Biochemist: The target is a winged helix DNA-binding domain-containing protein from Actinomycetes, and the binder is an antibody Fv, numbered sequentially along each chain.

Target: MGHLRPGLDGGVGDRGAAVLRGRLDEAARMSHPRHDLDPIVHTPARFSILALLAAVDRAEFRLVRDTVELSDSALSQHLTTLEKADYVTVRKTQTGRRTTTWIALTRKGRTAFTRHVEILNQIANTDPPAQRAG

Starting design: VH: QVQLQQSAAELARPGASVKMSCKASGYNFILLVIHWIKQRPGQGLEWIGYILALLDKTEYNQKFRDKTTLTADKSSSTAYMQLSSLTSEDSAVYYCARFFGWEPGSQYWGQGTLVTVSA VL: QAVVTQESALTTSPGETVTLTCRSSTGAVPDDFQANWVQEKPDHLFTGLIGGTTNRAPGVPARFSGSLIGDKAALTITGAQTEDEAIYFCALRYQLRYVFGGGTKLTVL

In silico complex, binder last:
């Protein structure tokens, strides 16, 4: 159980950071922008879920599942993670015997998604900061 | 603000096809759900279908499934609707619309494209 | 396939409160649907009023409100004004699909 590999992954970061730091000095003086990435948002599935919810006010579970191409169980696990972060709300309604699960983006979730896109742009472009929303 | 600019009026003969456009601006196009709506003179509104360009996902009102084709061009931020096998019943104004934005209750309508089918 | 029903016409007077209703032929309203309300004025001038059943669009006067009344969606105009004379369409949304009602012609005399 004492197996740790902390330093090897940082080696590329050290050499790359020196070269990249020279180009980012004015934009990211305190730290590299990657450290501000939200790990809850920064997965392919959760990013895609949030992008869809930003496009629609709310969506039924089946619509999210089919659009993002997830299994029921995978989507449920991602929604649990997003709900715990207060990035989405999950509400159930009952009509007769049918239960419908509705998913909506919270204000906190919308802010987190928008911020995450801004950080991705900073990393991808390595330009001085542009005017940012928010 | 999302803005939806539609193409000019079309005059067509029965049996022909027309293709109209809806150019979106003011938001990331691939994240817009673009709806299409038909209004015949003196009639109500009929929902035709939608396209979500992110995934090339479409759904159609069953009534229009064999009449319409919805496509999108991501590079030009433009959605298209093609009407085939035109009849006089297809003479109408056709709207593209975005019923949702990131503000609750927001709706954005294009100005409409008039299609006239006459012999 | 759902049919959405609205009153064909209603008449009111300036200052009065009027309520327009919107009903689905299916049993899925109101829990499974969201109602949108759209105003049409002459020359096909469409203005979105209400989305998500209750949410007023930006810039829409506060006299317009959306609600559920029983199994129907409702648009209430509190203190109607002469410029509110228009056709009002309800659209019921299920997921990303919509069904429009026939529209209500509101006359303000």
């Amino acid at each position: 159980m004492g197996h740790l590999r902390p330093g090897l992954d940082g080696g590329v970061g050290d050499r790359g950071a020196a070269v990249l730091r020279g180009r980012l000095d004015e934009a990211a003086r305190m730290s590299h922008p990657r450290h501000d990435l939200d790990p809850i948002v920064h997965t392919p599935a959760r990013f895609s879920i949030l992008a869809l919810l930003a496009a629609v006010d709310r969506a039924e579970f089946r619509l999210v599942r089919d659009t993002v191409e997830l299994s029921d169980s995978a989507l449920s696990q991602h929604l649990t993670t997003l709900e715990k972060a207060d990035y989405v709300t999950v509400r159930k309604t009952q009509t007769g015997r049918r239960t419908t699960t509705w998913i909506a983006l919270t204000r906190k979730g919308r802010t987190a998604f928008t911020r995450h896109v801004e950080i991705l742009n900073q990393i991808a472009n390595t330009d001085p900061p542009a005017q940012r929303a928010g | 603000q999302v803005q939806l600019q539609q193409s000019a009026a079309e005059l067509a003969r029965p049996g022909a096809s027309v293709k109209m456009s809806c150019k979106a601006s003011g938001y990331n196009f691939i994240l817009l759900v673009i709806h299409w709506i038909k209004q015949r003179p003196g009639q109500g509104l009929e929902w035709i279908g939608y396209i979500l360009a992110l995934l090339d996902k479409t759904e159609y009102n069953q009534k229009f499934r064999d009449k319409t084709t919805l496509t999108a061009d991501k590079s030009s931020s433009t959605a298209y609707m093609q009407l085939s096998s035109l009849t006089s019943e297809d003479s109408a104004v056709y709207y593209c619309a975005r019923f949702f934005g990131w503000e609750p209750g927001s709706q954005y309508w294009g100005q409409g494209t008039l299609v006239t089918v006459s012999a | 396939q759902a049919v959405v029903t609205q009153e064909s016409a209603l008449t009111t007077s300036p200052g009065e409160t009027v309520t327009l209703t919107c009903r689905s032929s299916t049993g899925a309203v109101p829990d499974d649907f969201q109602a949108n309300w759209v105003q049409e004025k002459p020359d096909h001038l469409f203005t979105g009023l209400i989305g998500g059943t209750t949410n007023r669009a930006p810039g829409v006067p506060a006299r317009f409100s959306g609600s559920l009344i029983g199994d129907k969606a409702a648009l209430t105009i509190t203190g109607a004004q002469t410029e509110d004379e228009a056709i009002y369409f309800c659209a019921l949304r299920y997921q990303l699909r919509y069904v429009f009602g026939g529209g209500t012609k509101l006359t303000v005399l």

How does it sit?

Structural biologist: Structures and binding outcomes here are all computed, not measured. Heavy-chain L55, F100 and W102 rest against target T67, D57 and R110 respectively, and heavy-chain R98 hydrogen-bonds to the backbone of target A55. Light-chain Q34 and R93 meet target R58, while light-chain Q95 and L96 cover target V56, E60 and L63.

Biochemist: Light-chain D32 grazes target T93, T95, T100 and W102. Does D to K at position 32 make binding less effective?

Structural biologist: No, it is predicted to be equally effective, so aspartate stays. Lysine sits near the like charge of target R98. The pose shifts, losing bonds to target A55 and R58 but adding heavy-chain packing on target F47, S48 and V117, which may compensate.

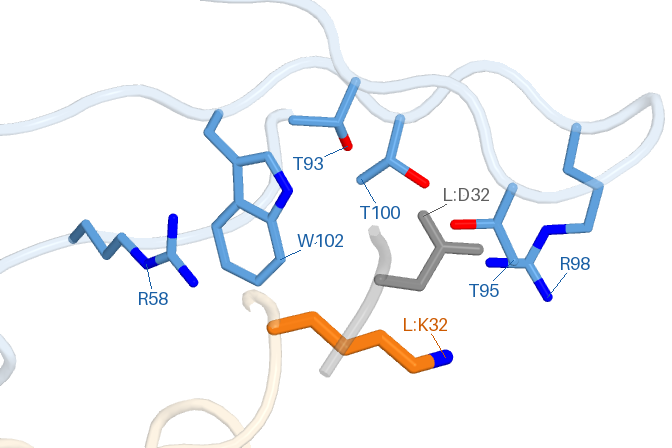
Light-chain D32K near target R98 and W102, with the old side chain gray, the new one orange and target residues blue. In every panel, a dashed line is a polar contact in that particular model; the text follows the consensus of the predictions, so the two can differ.

Biochemist: Light-chain G27 has no steady target contact. Is G to R at position 27 beneficial?

Structural biologist: It is predicted to be inconsequential and is not kept. Arginine finds no steady partner either, and the bond from heavy-chain R98 to target A55 disappears at no apparent cost.

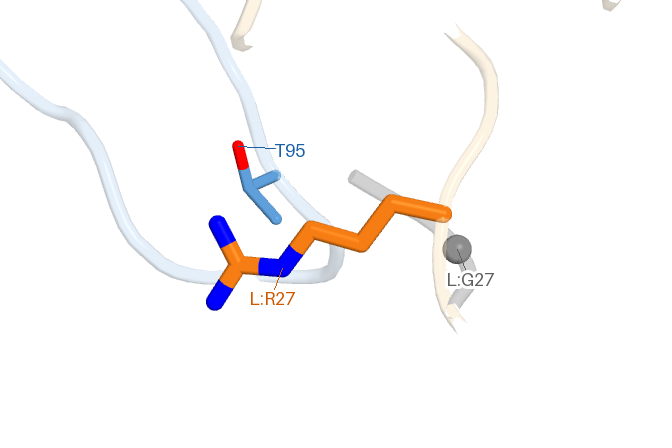
Light-chain G27R with target T95, the old binder overlaid on the new pose.

Biochemist: Heavy-chain I34 makes no lasting target contact, and heavy-chain W102 lies against target R110. Would I to L at position 34 with W to P at position 102 be a gain or a loss?

Structural biologist: A predicted gain, and both carry forward. Heavy-chain L34 makes no steady contact, and P102 only brushes target R110. Heavy-chain F100 adds packing on target V56, while heavy-chain R98 loses its bond. Proline may stiffen the loop, but neither change can be credited alone.

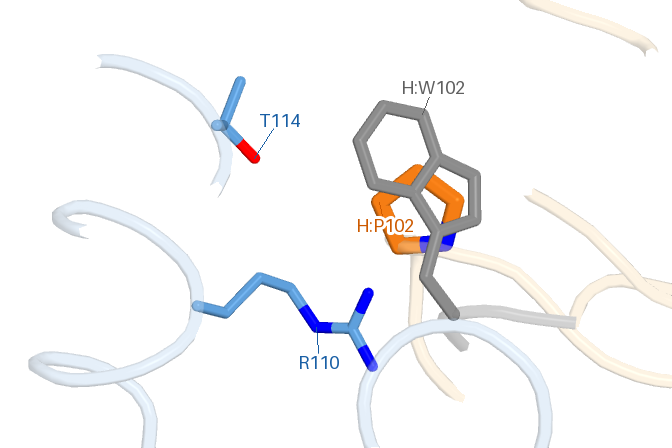
Heavy-chain W102P near target R110 and T114.

Biochemist: Heavy-chain G101 has no regular partner on the target. Is the variant with G to R at position 101 a poorer binder than the best design so far?

Structural biologist: Yes, poorer in the prediction. Arginine forms a salt bridge with target D57, but the pose moves and packing on target V56 and L63 is lost, probably outweighing the bridge.

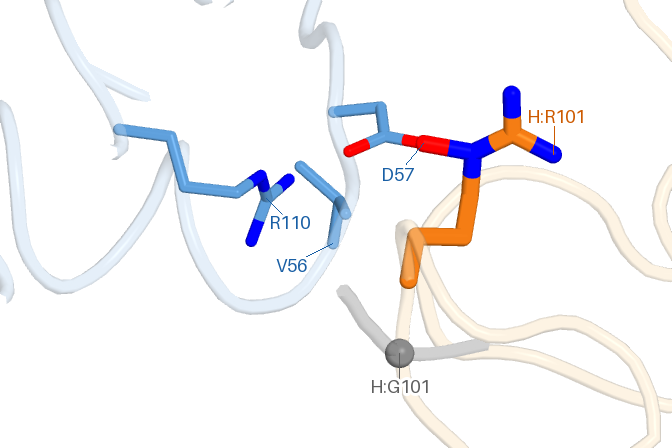
Heavy-chain G101R with target V56, D57 and R110.

Biochemist: Heavy-chain F100 covers target A55, V56, D57 and R110. Is F to N at position 100 better, worse or the same?

Structural biologist: Predicted binding is about the same, so phenylalanine stays. Asparagine touches and hydrogen-bonds to target D57, perhaps offsetting the ring's broader packing.

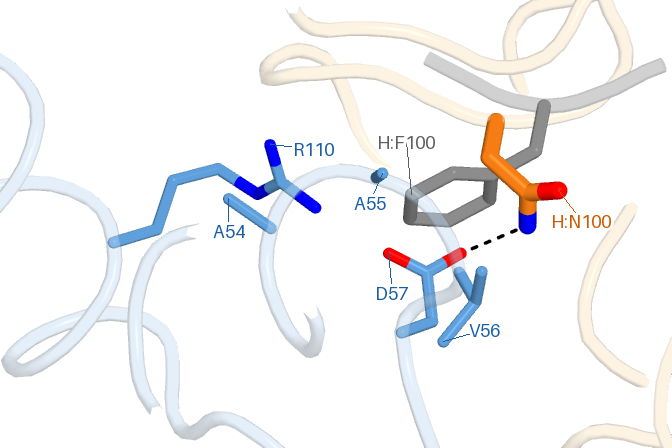
Heavy-chain F100N with target A55, V56, D57 and R110.

Biochemist: Heavy-chain L31 rests on target F113. Does R in place of L at position 31 gain or lose affinity?

Structural biologist: It loses predicted affinity. Arginine only skims target A51 and A55, and heavy-chain V33 comes off target A55. That nonpolar surface probably suits leucine better than a charge.

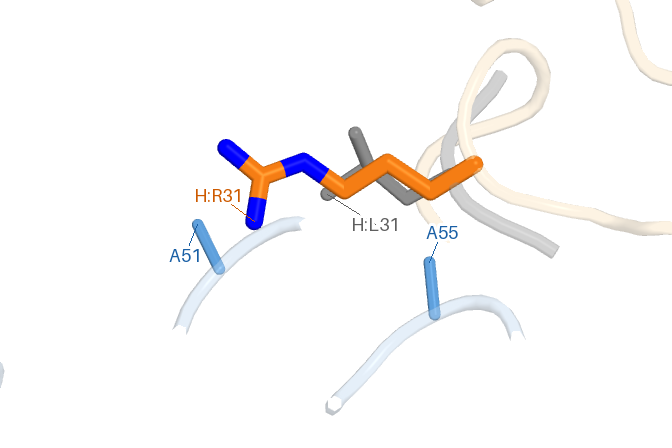
Heavy-chain L31R near target A51 and A55, the old binder overlaid on the new pose.

Biochemist: Heavy-chain L55 now grazes target T67, and light-chain D32 packs against and hydrogen-bonds to target W102. Do L to R at heavy-chain position 55 and D to F at light-chain position 32 make binding less effective?

Structural biologist: Yes, less effective as modelled. The arginine still only grazes target T67. The phenylalanine lies against target R58, R91, T93, W102 and A104, with a backbone bond to R58, but the pose shifts and heavy-chain L54 leaves target A51. Either change could be responsible.

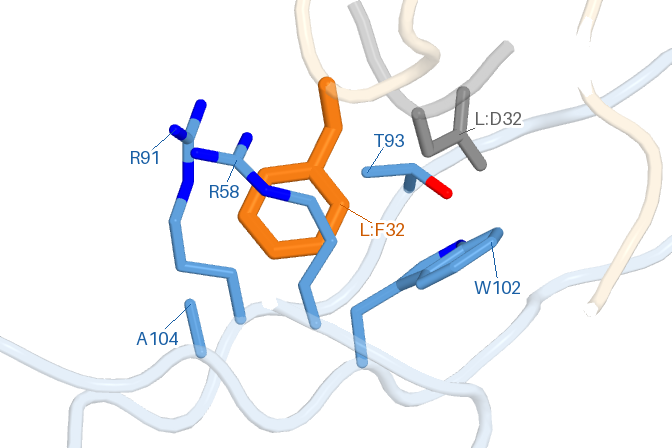
Light-chain D32F among target R58, R91, T93, W102 and A104.

Biochemist: Heavy-chain L52 sits on target A55, and light-chain Q95 hydrogen-bonds to target E60. Are L to W at heavy-chain position 52 and Q to Y at light-chain position 95 beneficial together?

Structural biologist: No, they are predicted to be highly detrimental. No reliable pose emerges. Either ring might crowd the interface, but their effects cannot be separated.

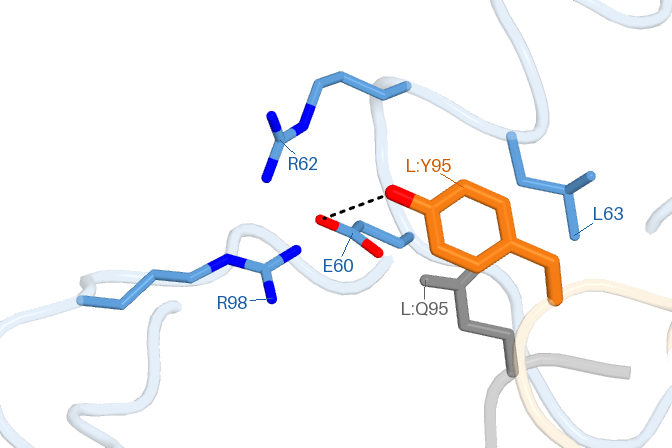
Light-chain Q95Y with target E60, R62, L63 and R98.

Biochemist: Take heavy-chain L52 alone, on target A55. Would L to D at position 52 be a gain or a loss?

Structural biologist: A large predicted loss, leaving the binder's placement uncertain. Burying a carboxylate against an alanine methyl group would probably cost its hydration without supplying a partner.

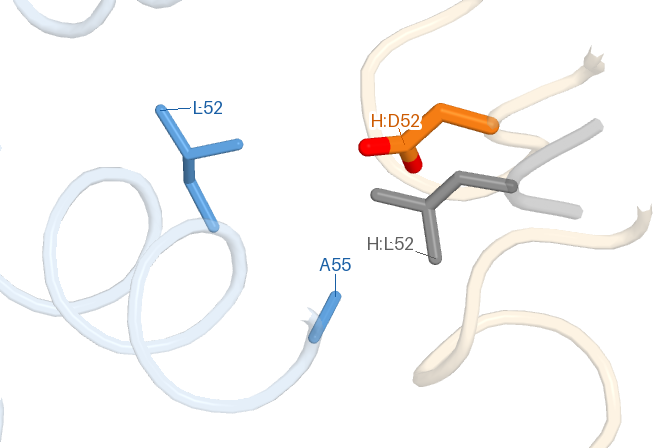
Heavy-chain L52D near target L52 and A55.

Biochemist: Heavy-chain L31 touches target F113, and heavy-chain F100 spans target A55 to D57 and R110. Is the variant with L to E at position 31 and F to M at position 100 a poorer binder?

Structural biologist: Yes, far poorer by prediction, with no dependable pose. Since position 100 tolerates asparagine and position 31 fares badly with arginine, I suspect the glutamate, though it is not isolated.

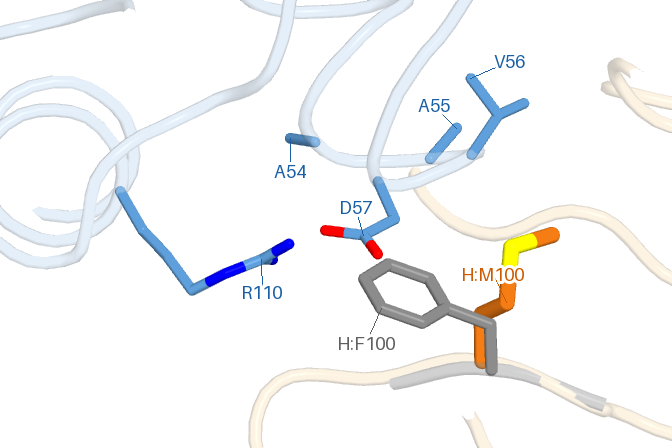
Heavy-chain F100M with target A55, V56, D57 and R110, the variant overlaid on the earlier pose.

Biochemist: Heavy-chain V33 also contacts target A55. Is V to Y at position 33 better, worse or the same?

Structural biologist: Predicted binding is far worse, and the model cannot place the binder with confidence. Tyrosine may be too bulky for this spot.

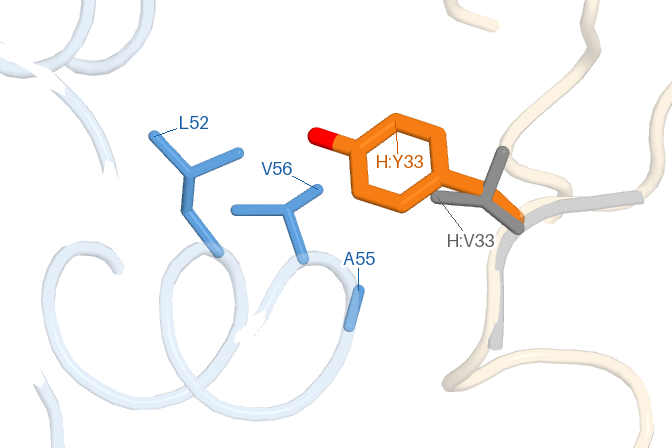
Heavy-chain V33Y near target L52, A55 and V56, the variant overlaid on the earlier pose.

Biochemist: Back to heavy-chain L52, against target A55. Does L to I at position 52 gain or lose affinity?

Structural biologist: It loses computed affinity. Isoleucine just brushes target L52, the pose moves, and heavy-chain F100 leaves target V56. The two side chains are isomers, so shape seems to matter alongside hydrophobicity.

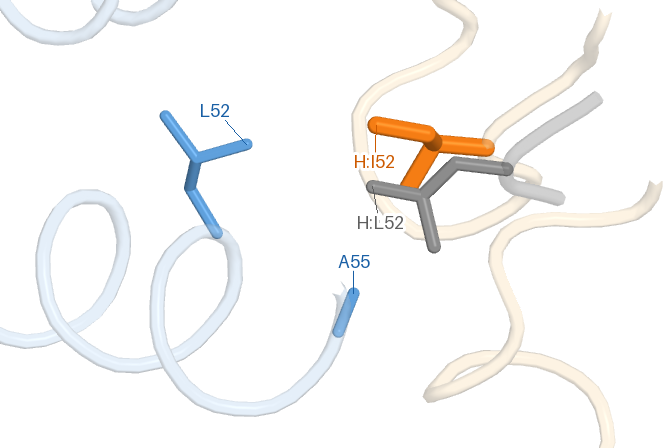
Heavy-chain L52I beside target L52 and A55.

Biochemist: Light-chain R93 hydrogen-bonds to the backbone of target R58. Does R to G at position 93 make binding less effective?

Structural biologist: Yes, it is expected to be less effective. Glycine holds no steady contact. The shifted binder gains packing on target F47 and a salt bridge to target R58, but loses packing on target A51, D57 and L63. The arginine probably anchors the pose.

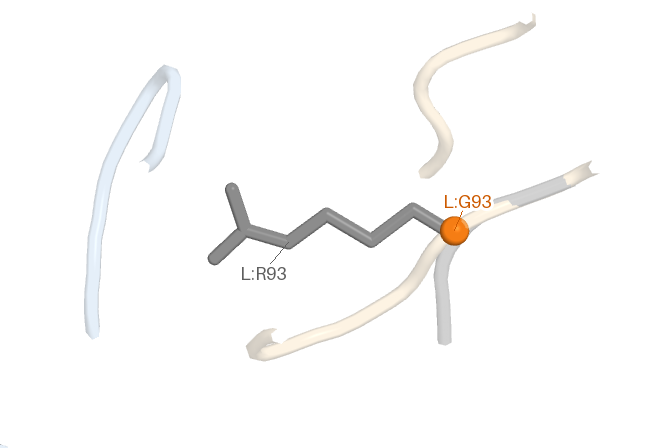
Light-chain R93G, the old binder overlaid on the new pose, with no target residue close enough to draw.

Biochemist: Returning to heavy-chain L31 on target F113, is L to K at position 31 beneficial?

Structural biologist: No, it is predicted to be detrimental. Lysine only grazes target A55, and the pose shifts. Polar bonds gained with target A55 and R91 apparently cannot replace leucine's nonpolar contact.

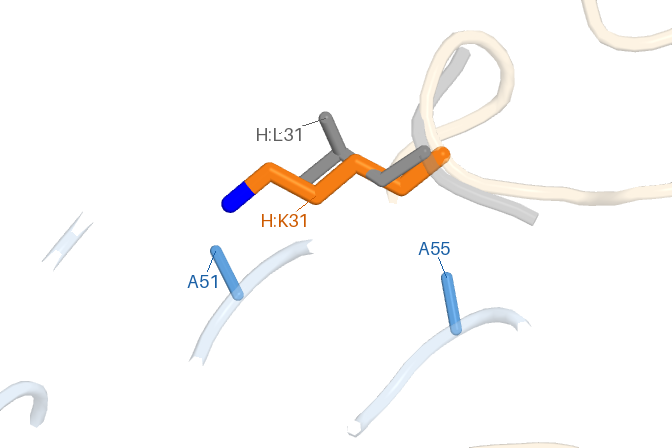
Heavy-chain L31K near target A51 and A55, the old binder overlaid on the new pose.

Biochemist: With heavy-chain V33 on target A55, would V to L at position 33 be a gain or a loss?

Structural biologist: A predicted gain, making this the best design so far. Leucine packs against target V56, plausibly adding reach without tyrosine's bulk.

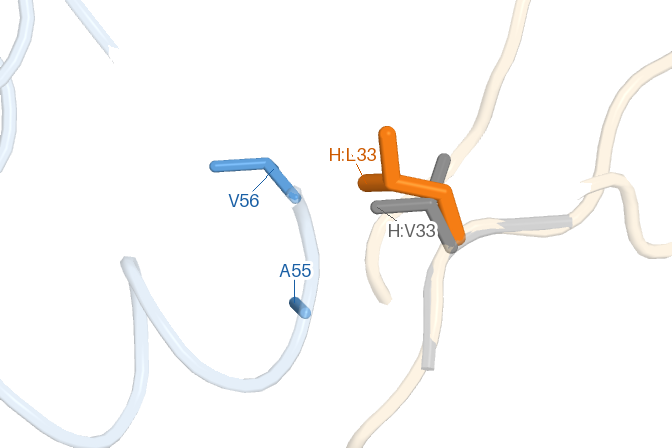
Heavy-chain V33L with target A55 and V56.

Biochemist: Light-chain Q95 touches and hydrogen-bonds to target E60. Is the variant with Q to R at position 95 a poorer binder?

Structural biologist: No, it is a better binder in the model, and is kept. Arginine lies along target L63 and forms a salt bridge with target D66, so both its length and charge seem useful. The pose shifts, adding packing on target A51, L52 and R110, while heavy-chain L33 and light-chain L96 leave target V56.

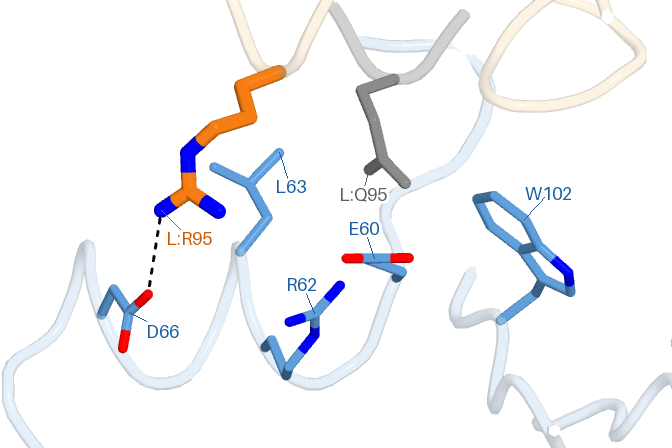
Light-chain Q95R with target E60, L63 and D66.

Biochemist: Heavy-chain L54 lies against target F47 and F113. Is L to I at position 54 better, worse or the same?

Structural biologist: Better, by prediction, and it is kept. Isoleucine retains target F47 and trades F113 for A51. Heavy-chain L55 gains target L52, while heavy-chain L33 leaves target A55. The earlier branch in the side chain may fit this helix more snugly.

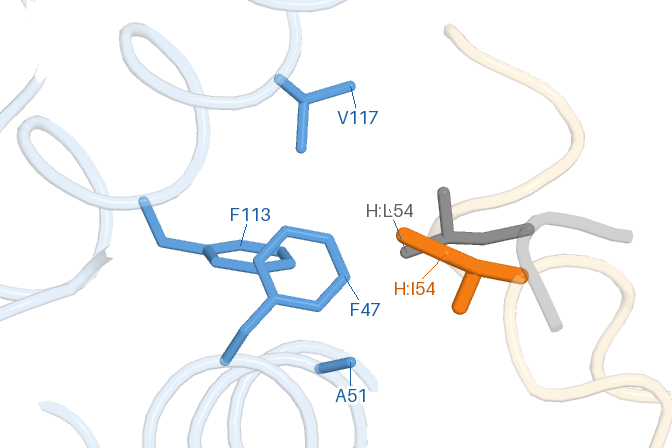
Heavy-chain L54I with target F47, A51 and F113.

Biochemist: Which design is best overall?

Structural biologist: That last variant, carrying heavy-chain L33, L34, I54 and P102 and light-chain R95. It is predicted to bind far better than the start, with a confidently modelled interface.

Final design: VH: QVQLQQSAAELARPGASVKMSCKASGYNFILLLLHWIKQRPGQGLEWIGYILAILDKTEYNQKFRDKTTLTADKSSSTAYMQLSSLTSEDSAVYYCARFFGPEPGSQYWGQGTLVTVSA VL: QAVVTQESALTTSPGETVTLTCRSSTGAVPDDFQANWVQEKPDHLFTGLIGGTTNRAPGVPARFSGSLIGDKAALTITGAQTEDEAIYFCALRYRLRYVFGGGTKLTVL

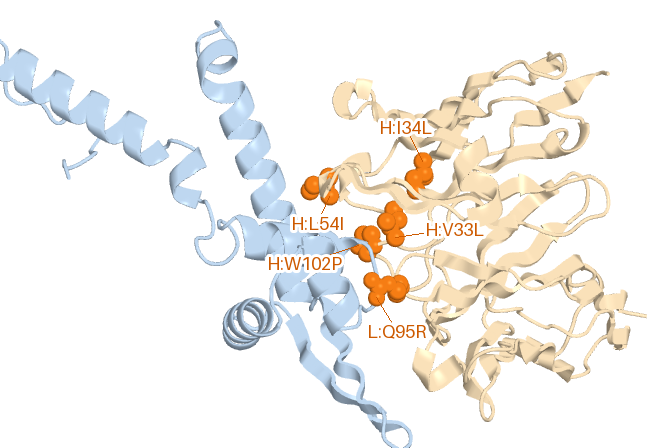
The final complex, with the target pale blue, the binder pale orange and side chains that differ from the start as orange spheres.

Biochemist: What does this target want from a binder?

Structural biologist: The predictions favor aliphatic side chains on its nonpolar helical surface: heavy-chain L31 on target F113 and V117, heavy-chain L52 on target A55, heavy-chain I54 and L55 around target F47 to L52, and light-chain L96 on target L52 and L63. Leucine is also favored at heavy-chain position 33, although its contacts fade as the design changes. Heavy-chain F100 covers target A55 to D57 and R110, though asparagine does about as well when tried.

Around that core, they favor light-chain R93 pairing with target D57 and the R58 backbone, and light-chain R95 with target D66. Light-chain D32 pairs with target R98 but appears less critical.

They disfavor charge at heavy-chain positions 31 and 52, isoleucine at heavy-chain 52, tyrosine at heavy-chain 33, glycine at light-chain 93, and arginine at heavy-chain 101, where a new salt bridge comes with lost packing.